Design review of a nanobody against a putative Rubrivivax N-acetyltransferase

The nanobody covered a stretch of beta strands and the adjoining helices and loops on its target, a putative N-acetyltransferase from Rubrivivax. This surface mixed hydrophobic side chains with polar and charged ones. All structures and effects on binding were computed, and none was tested by experiment.

Target sequence: MPDRAPLLATRPATEQDLPWLALLRHGPDAAPPDGEALAALRVLLDGGAIVLVDGLPGGLLRVHRGSRDWAIQQVQLLPQYRRAGIGSRLIAEVLAEARRDGARVSLSVLKTNPALSLYERLGFTITAECENGYSMRAV

Starting binder sequence: EVQLVESGGGLVQAGGSLGLSCSASGLSNFNYEMGWYRQAPGKQREFVARIFFGDFTNYADTVKGRFTISRDNAKNTVYLQMNSLKPEDTAVYYCSSNVDMGDYYWGQGTLVTVSS

Predicted complex (target, then binder):
């Protein structure tokens, strides 16, 4: 049967999403976060959006939107949504939004991350290199 | 295991300056985004600054022009120079690292108190 592209949408992450975000980040058996763990988890709400796949929560997209310099901070999908082109579609939408706003987009990636070639195809080029990783930018 | 250790916090008068540093140790993988967050009493932890490899940096609007982040890649150390400090900058400052757009690692924090 032919695959169809899922409907993708995002909505801002809120406090009500923290239990789901804990599951996304730490797995279904994670204890409820407290104290320091909760404070760290709340960081995801700043610039964070819940990725909806056919209307259901399927991931987190977190983007810092400065005036002319944006950074993709997190792109994390539930395992069943990986390798379906969803990640590339999400990043392509961020690039389109940034272009409209006259902003460039940066991200960091490990050298061993299989998504490196995907980022290059989307228009990112390497701007800096360290022992284990790259900084990349798209205009 | 990854450890991030902040230092340089203390008491300073408004208008003054303070430099923070953060050393990363215990790494099996290099973390290549480094940054600073802060948390004031009764408030949520908020972004302050981050640095990628090379010269690319981001700043929160509330600190832009006053704070400067930098790093020494050979030492796996990140610095935060804070100038023109205001009482509103009083907070525990946390060093952070993010690898591969994945999980954040956090230090224990260092307290900065800015008196008026």
């Amino acid at each position: 049967m032919p695959d169809r592209a899922p409907l993708l949408a995002t909505r801002p992450a809120t406090e009500q999403d923290l239990p789901w975000l804990a599951l996304l980040r730490h797995g279904p058996d994670a204890a409820p976060p407290d104290g320091e763990a909760l404070a760290a988890l709340r960081v995801l709400l700043d610039g964070g959006a819940i990725v909806l796949v056919d209307g259901l929560p399927g991931g987190l997209l977190r983007v810092h939107r400065g005036s002319r310099d944006w950074a993709i901070q997190q792109v994390q999908l539930l395992p069943q949504y990986r390798r379906a082109g969803i990640g590339s579609r999400l990043i392509a939408e961020v690039l389109a939004e940034a272009r409209r706003d006259g902003a460039r987009v940066s991200l960091s990636v490990l050298k061993t991350n299989p998504a490196l070639s995907l980022y290059e195809r989307l228009g990112f080029t390497i701007t800096a290199e360290c022992e284990n990783g790259y900084s990349m930018r798209a205009v | 295991e990854v450890q991030l250790v902040e230092s340089g916090g203390g008491l300073v008068q408004a208008g003054g300056s303070l430099g923070l540093s953060c050393s990363a140790s215990g790494l099996s993988n290099f973390n290549y985004e480094m940054g600073w967050y802060r948390q004031a009493p009764g408030k949520q932890r908020e972004f302050v600054a981050r640095i990628f490899f090379g010269d690319f940096t981001n700043y929160a609007d509330t600190v832009k022009g006053r704070f400067t982040i930098s790093r020494d890649n050979a030492k796996n150390t990140v610095y935060l120079q804070m100038n023109s400090l205001k009482p509103e900058d009083t907070a525990v400052y946390y060093c952070s690292s993010n690898v591969d757009m994945g999980d954040y690692y956090w230090g224990q924090g260092t307290l900065v108190t800015v008196s008026s």

Numbering is sequential along each chain and follows no antibody scheme. Every substitution was in the binder, and each step was compared with the template, the best design up to that point.

1. Tyrosine in place of Asn29, with leucine in place of Met101, appeared to impair predicted binding. In CDR1, Asn29 had only grazed target Asn132, whereas Met101 in CDR3 had nestled among target Ile72, Gln73, Gln74, Leu107 and Tyr119. The variant could not be placed reliably on the target, so its contacts offered no explanation.

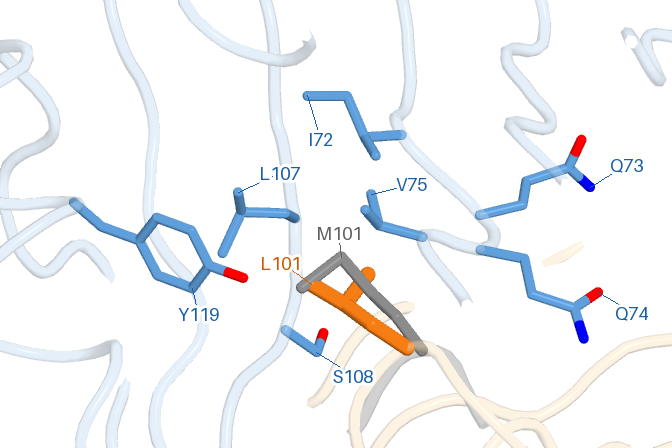
Leucine in place of Met101 near target Ile72, Leu107 and Tyr119, with the old side chain gray, the new one orange and target residues blue. Here and below, any dashes link polar atoms that lie close in one sampled model; some don't hold up in repeat predictions, and the text doesn't count them.

2. Tyrosine in place of Glu33, leucine in place of Phe53 and isoleucine in place of Asn58 weakened modelled binding. Glu33 had made little contact, but in CDR2, Phe53 had covered target Ala128, Cys130 and Gly133 through Ser135, and Asn58 had met target His64. No dependable pose emerged to separate the three effects.

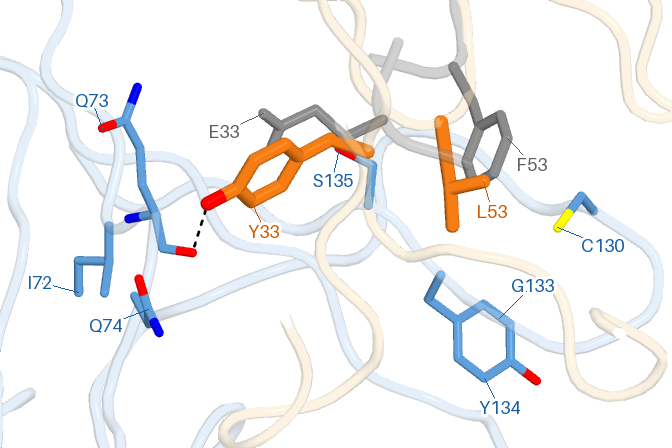
Leucine in place of Phe53 and tyrosine in place of Glu33, with target Gln73, Cys130 and Ser135.

3. Computed against the template, histidine in place of Phe53, isoleucine in place of Phe56 and glycine in place of Asn58 were strongly negative for binding. Phe56 had rested against target Asp69 and Ser106. The new pose was uncertain, but replacing two phenyl rings and removing a neighboring side chain plausibly thinned CDR2 packing.

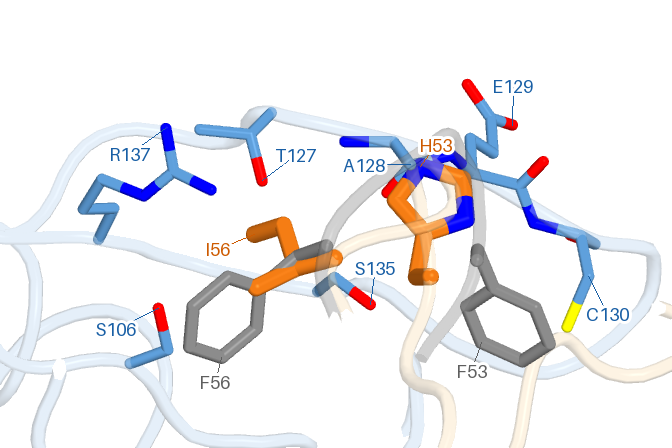
Histidine in place of Phe53 and isoleucine in place of Phe56, overlaid on the template pose beside target Ser106, Cys130 and Ser135.

4. With asparagine in place of Arg50 and glutamine in place of Phe53, predicted affinity fell far below the template's. Arg50 in CDR2 had hydrogen-bonded to target Gln73 despite lying near the like charge of target Arg62. Losing that bond and the ring at 53 may have outweighed any relief of repulsion, though no reliable pose confirmed this.

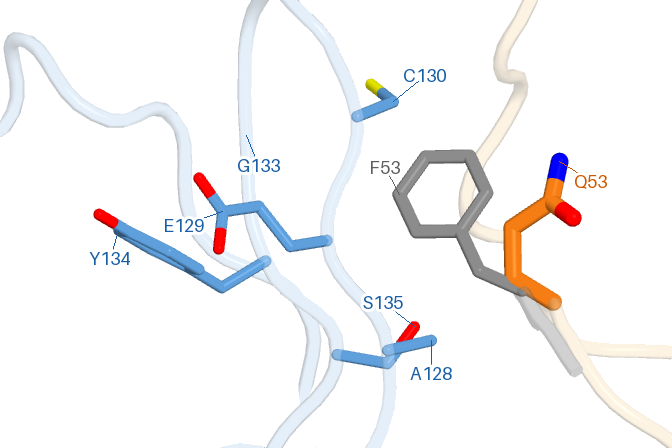
Glutamine in place of Phe53, with target Ala128, Cys130 and Tyr134.

5. For tyrosine in place of Asn29, asparagine in place of Tyr32 and serine in place of Met34, the prediction was greatly enhanced binding. Tyr32 had lain against target Ser108, Cys130 and Gly133. The smaller Asn32 hydrogen-bonded to the backbone of target Ile72, Gln73 and Ser108, and to that serine's side chain. An amide both donates and accepts hydrogen bonds, which probably suited these strands. Tyr29 and Ser34 made no steady contact, although indirect contributions remained possible. Elsewhere, binder Phe30 gained packing on target Ser108 through Leu110, while Arg50 lost target Gln73 and Gly102 lost its bond to target Arg25. All three substitutions entered the template.

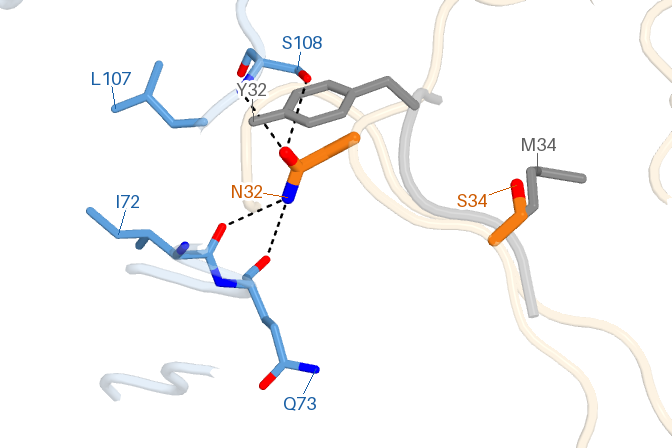
Asparagine in place of Tyr32 and serine in place of Met34 near target Ile72, Gln73 and Ser108, with the old binder overlaid on the new pose.

6. Isoleucine in place of Phe30, glycine in place of Met101 and glutamate in place of Gly102 appeared to impair modelled binding severely. Met101 had occupied a largely hydrophobic site and paired its backbone with target Val75, while the Gly102 backbone had bonded to target Gln74. Emptying that site and losing the Phe30 ring were plausible costs, but the variant's placement was unresolved.

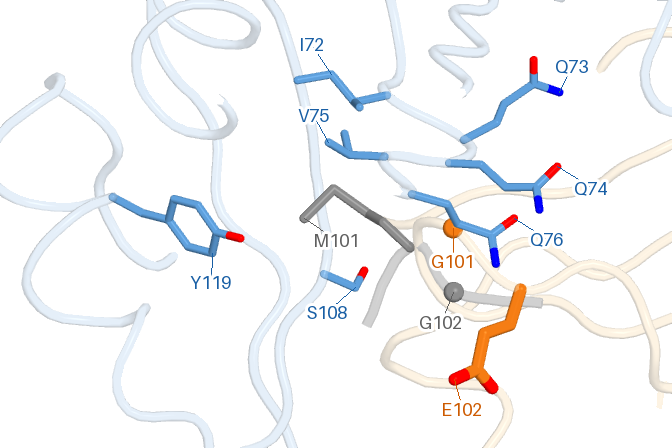
Glycine in place of Met101 and glutamate in place of Gly102, overlaid on the template pose beside target Gln74, Val75 and Tyr119.

7. Serine in place of Phe52 and leucine in place of Phe56 sharply weakened predicted binding. Phe52 had pressed against target His64, Ala71 and Gln73, and Phe56 against target Asp69 and Ala71. No trustworthy pose resulted. The smaller side chains perhaps could not cover the strand surface as the two flat rings had.

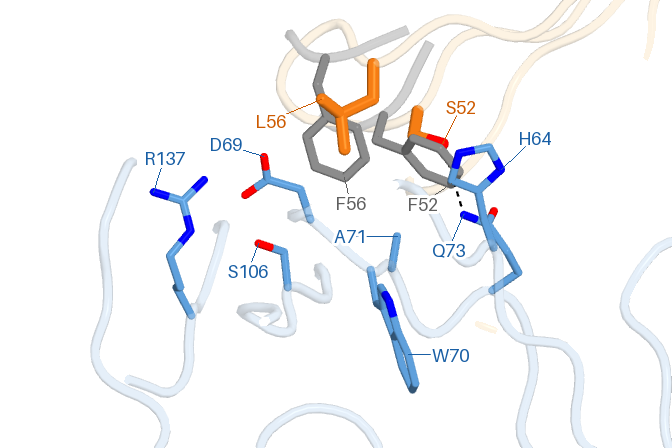
Leucine in place of Phe56 and serine in place of Phe52, with target His64, Asp69 and Ala71.

8. Computed against the template, proline in place of Phe53 and leucine in place of Tyr104 were positive for binding. Position 53 exchanged target Ala128, Cys130 and Ser135 for target Leu107 and Ser108, where proline's compact, rigid ring may have fitted well. In CDR3, Leu104 kept a backbone bond to target Arg25 but gave up packing on target Gln74. Binder Glu33 gained a salt bridge to target Arg62 and Tyr29 reached target Cys130, while Phe30 left target Ser108 through Leu110. Both substitutions were carried forward, their separate contributions unknown.

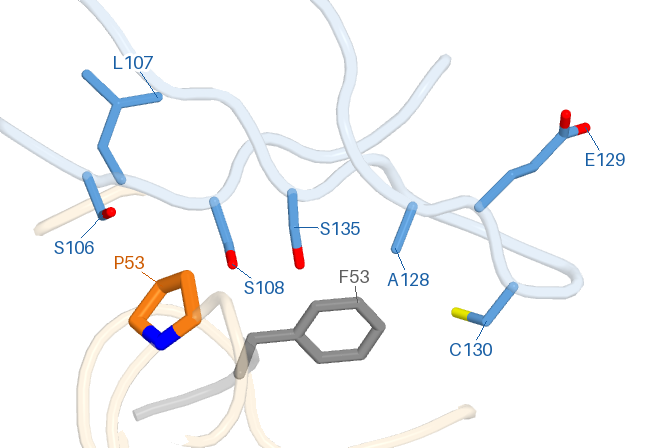
Proline in place of Phe53, with target Leu107, Ser108 and Cys130.

9. With threonine in place of Asn32, methionine in place of Pro53 and methionine in place of Asp100, expected affinity was greatly diminished. Asn32 had bonded to the backbone of target Ser108, and Asp100 in CDR3 to target Asn113 and the backbone of target Leu110. Methionine is poorly suited to such bonds, a possible cause that the uncertain pose left unconfirmed.

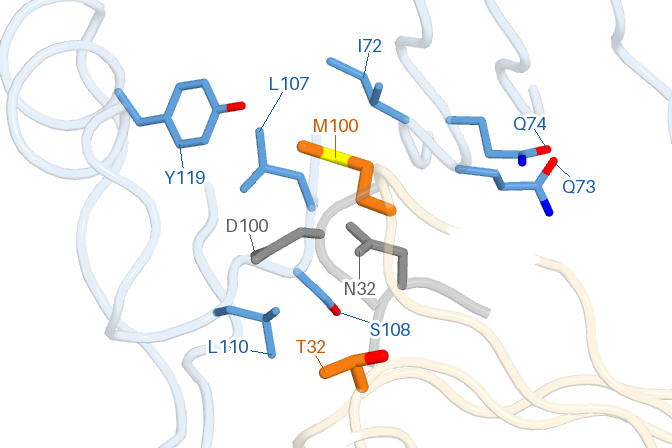
Methionine in place of Asp100 and threonine in place of Asn32, with target Gln73, Ser108 and Leu110.

10. For leucine in place of Arg50 and tyrosine in place of Phe56, the prediction was much reduced binding. In the template, Arg50 had formed a salt bridge with target Asp46, which leucine could not supply. Tyrosine added a hydroxyl to a ring that had lain against target Asp69 and Ala71. Without a credible pose, either change could have been responsible.

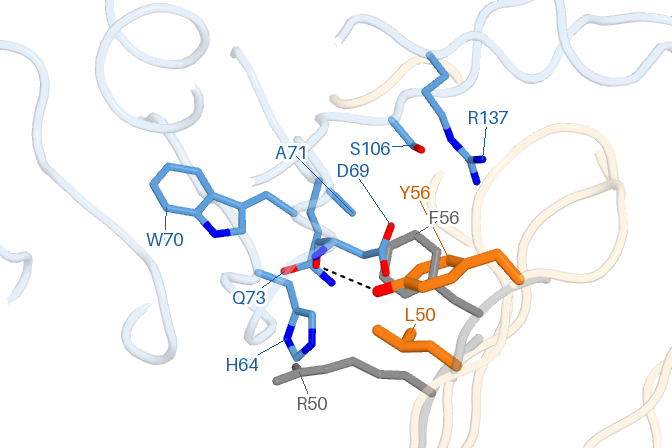
Tyrosine in place of Phe56 and leucine in place of Arg50, with target His64, Asp69 and Ala71.

11. Aspartate in place of Ser28 and leucine in place of Met101 appeared to improve predicted binding. Ser28 in CDR1 had hydrogen-bonded to target Asn132, which Asp28 merely brushed. Leu101 retained target Ile72, Gln74, Val75 and Leu107, along with the backbone pairing, but lost target Gln73, Ile91 and Tyr119. Binder Phe30 regained target Ser108, and binder Asn73 replaced Tyr29 against target Cys130. These contacts did not clearly explain the gain. Both substitutions joined the template, which now held the two changes that had fared worse together in step 1, suggesting that their effect depended on the surrounding sequence.

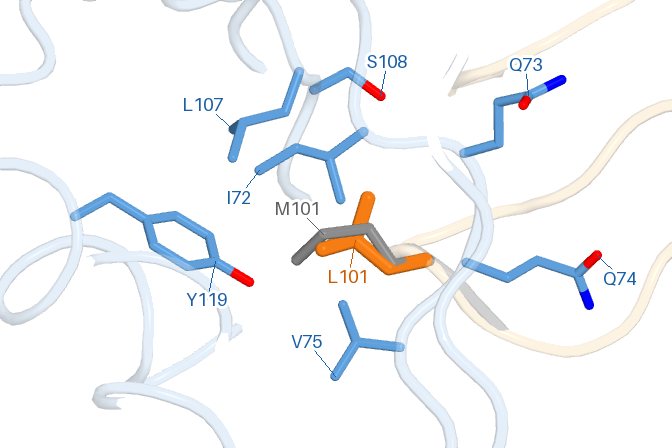
Leucine in place of Met101, with target Ile72, Val75 and Leu107.

12. Tryptophan in place of Phe56 and isoleucine in place of Asn58 greatly weakened modelled binding. Phe56 had spanned target Asp69, Trp70 and Ala71, with Asn58 against target His64. The larger ring or the branched, nonpolar neighbor may have fitted poorly, though the new contacts could not be established.

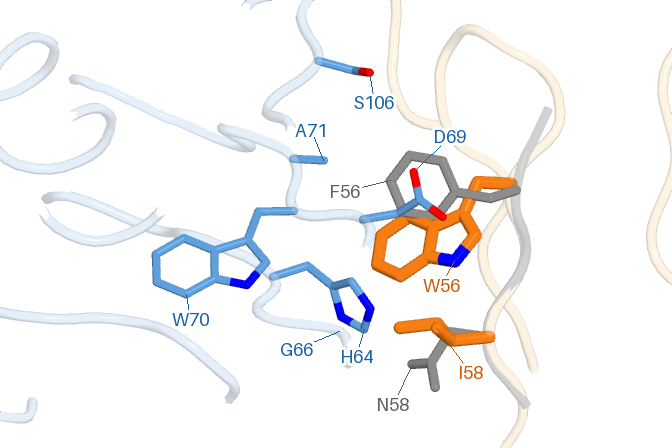
Tryptophan in place of Phe56 and isoleucine in place of Asn58, overlaid on the template pose beside target His64, Asp69 and Trp70.

13. Computed against the template, glutamate in place of Asn58 and valine in place of Asp100 were strongly negative for binding. Glu58 added a hydrogen bond to target His64. Val100 lay along target Ser108 through Leu110 but lacked aspartate's bonds to target Leu110 and Asn113. Binder Asn32 also lost a backbone bond to target Ser108, and Val99 lost contact with target Leu110. The new contacts, including extra packing by binder Pro53 and Phe56, apparently did not make up for these losses.

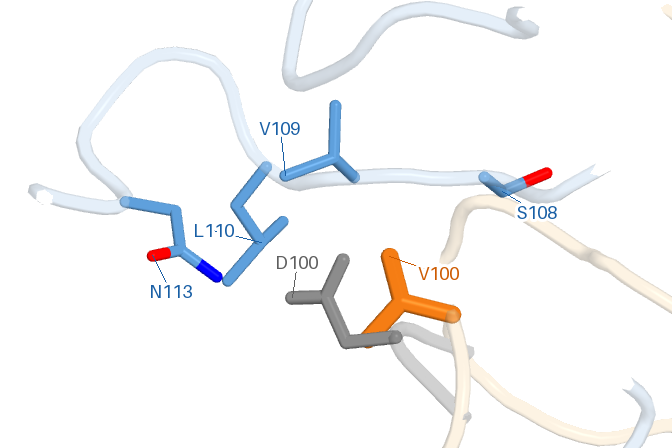
Valine in place of Asp100, with target Ser108, Leu110 and Asn113.

14. With glutamate in place of Tyr29, leucine in place of Glu33 and glycine in place of Arg50, predicted affinity dropped steeply. The Tyr29 backbone had bonded to target Asn132, while Glu33 had paired with target Arg62 and Arg50 with target Asp46. The pose was unreliable, but removing both salt bridges was a likely cost.

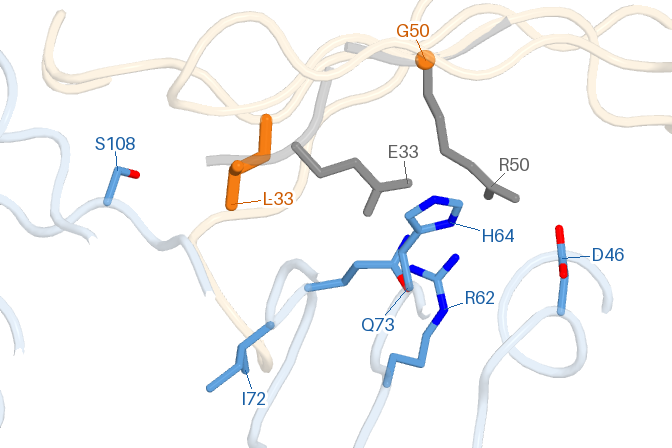
Leucine in place of Glu33 and glycine in place of Arg50, overlaid on the template pose beside target Asp46, Arg62 and Gln73.

15. For tyrosine in place of Pro53 and isoleucine in place of Phe56, the prediction was far weaker binding. Pro53 had touched target Leu107 and Ser108, and Phe56 had covered target Asp69 through Ala71. No convincing pose was found, so altered loop shape and lost ring packing remained conjectures.

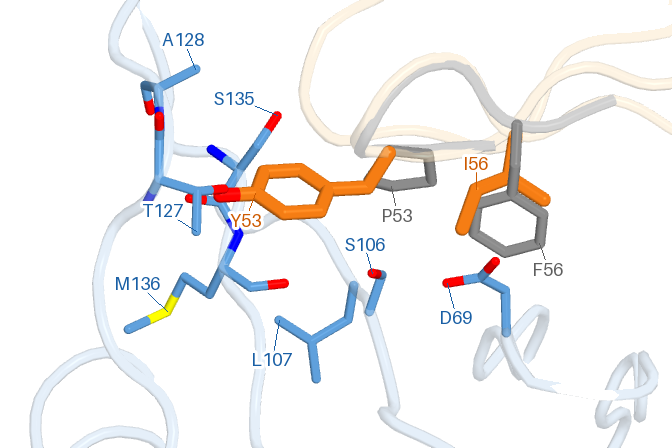
Tyrosine in place of Pro53 and isoleucine in place of Phe56, overlaid on the template pose beside target Asp69, Ser106 and Leu107.

The best design was the template from step 11, carrying Asp28, Tyr29, Asn32, Ser34, Pro53, Leu101 and Leu104. Its interface was modelled with confidence, and its predicted binding was far better than the starting design's.

Final binder sequence: EVQLVESGGGLVQAGGSLGLSCSASGLDYFNNESGWYRQAPGKQREFVARIFPGDFTNYADTVKGRFTISRDNAKNTVYLQMNSLKPEDTAVYYCSSNVDLGDLYWGQGTLVTVSS

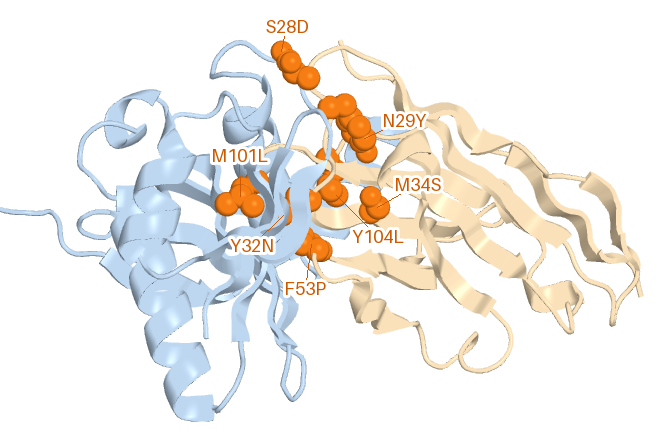
The final complex, with the target pale blue, the binder pale orange and side chains that differ from the start as orange spheres.

The predictions favored short polar side chains that bonded to the target's backbone, namely binder Asn32, Asn98 and Asp100. Beside these they favored a hydrophobic side chain at binder position 101, leucine or methionine according to context, against target Ile72 and Leu107. In CDR2 they favored proline at 53 and phenylalanine at 52 and 56, around target Ala71. Complementary charges paired binder Glu33, Arg45, Arg50 and Asp103 with target Arg62, Glu36, Asp46 and Arg25, respectively, while the unvaried framework residues Tyr37 and Trp106 covered target Val43.

The predictions disfavored combinations that removed the charge at binder position 33, 50 or 100, stripped the side chain from 101, or replaced Phe30, Phe52, Phe56 or Asn58. At 56, this held even for other aromatic residues. Because every step combined substitutions, these preferences for single positions remained inferences.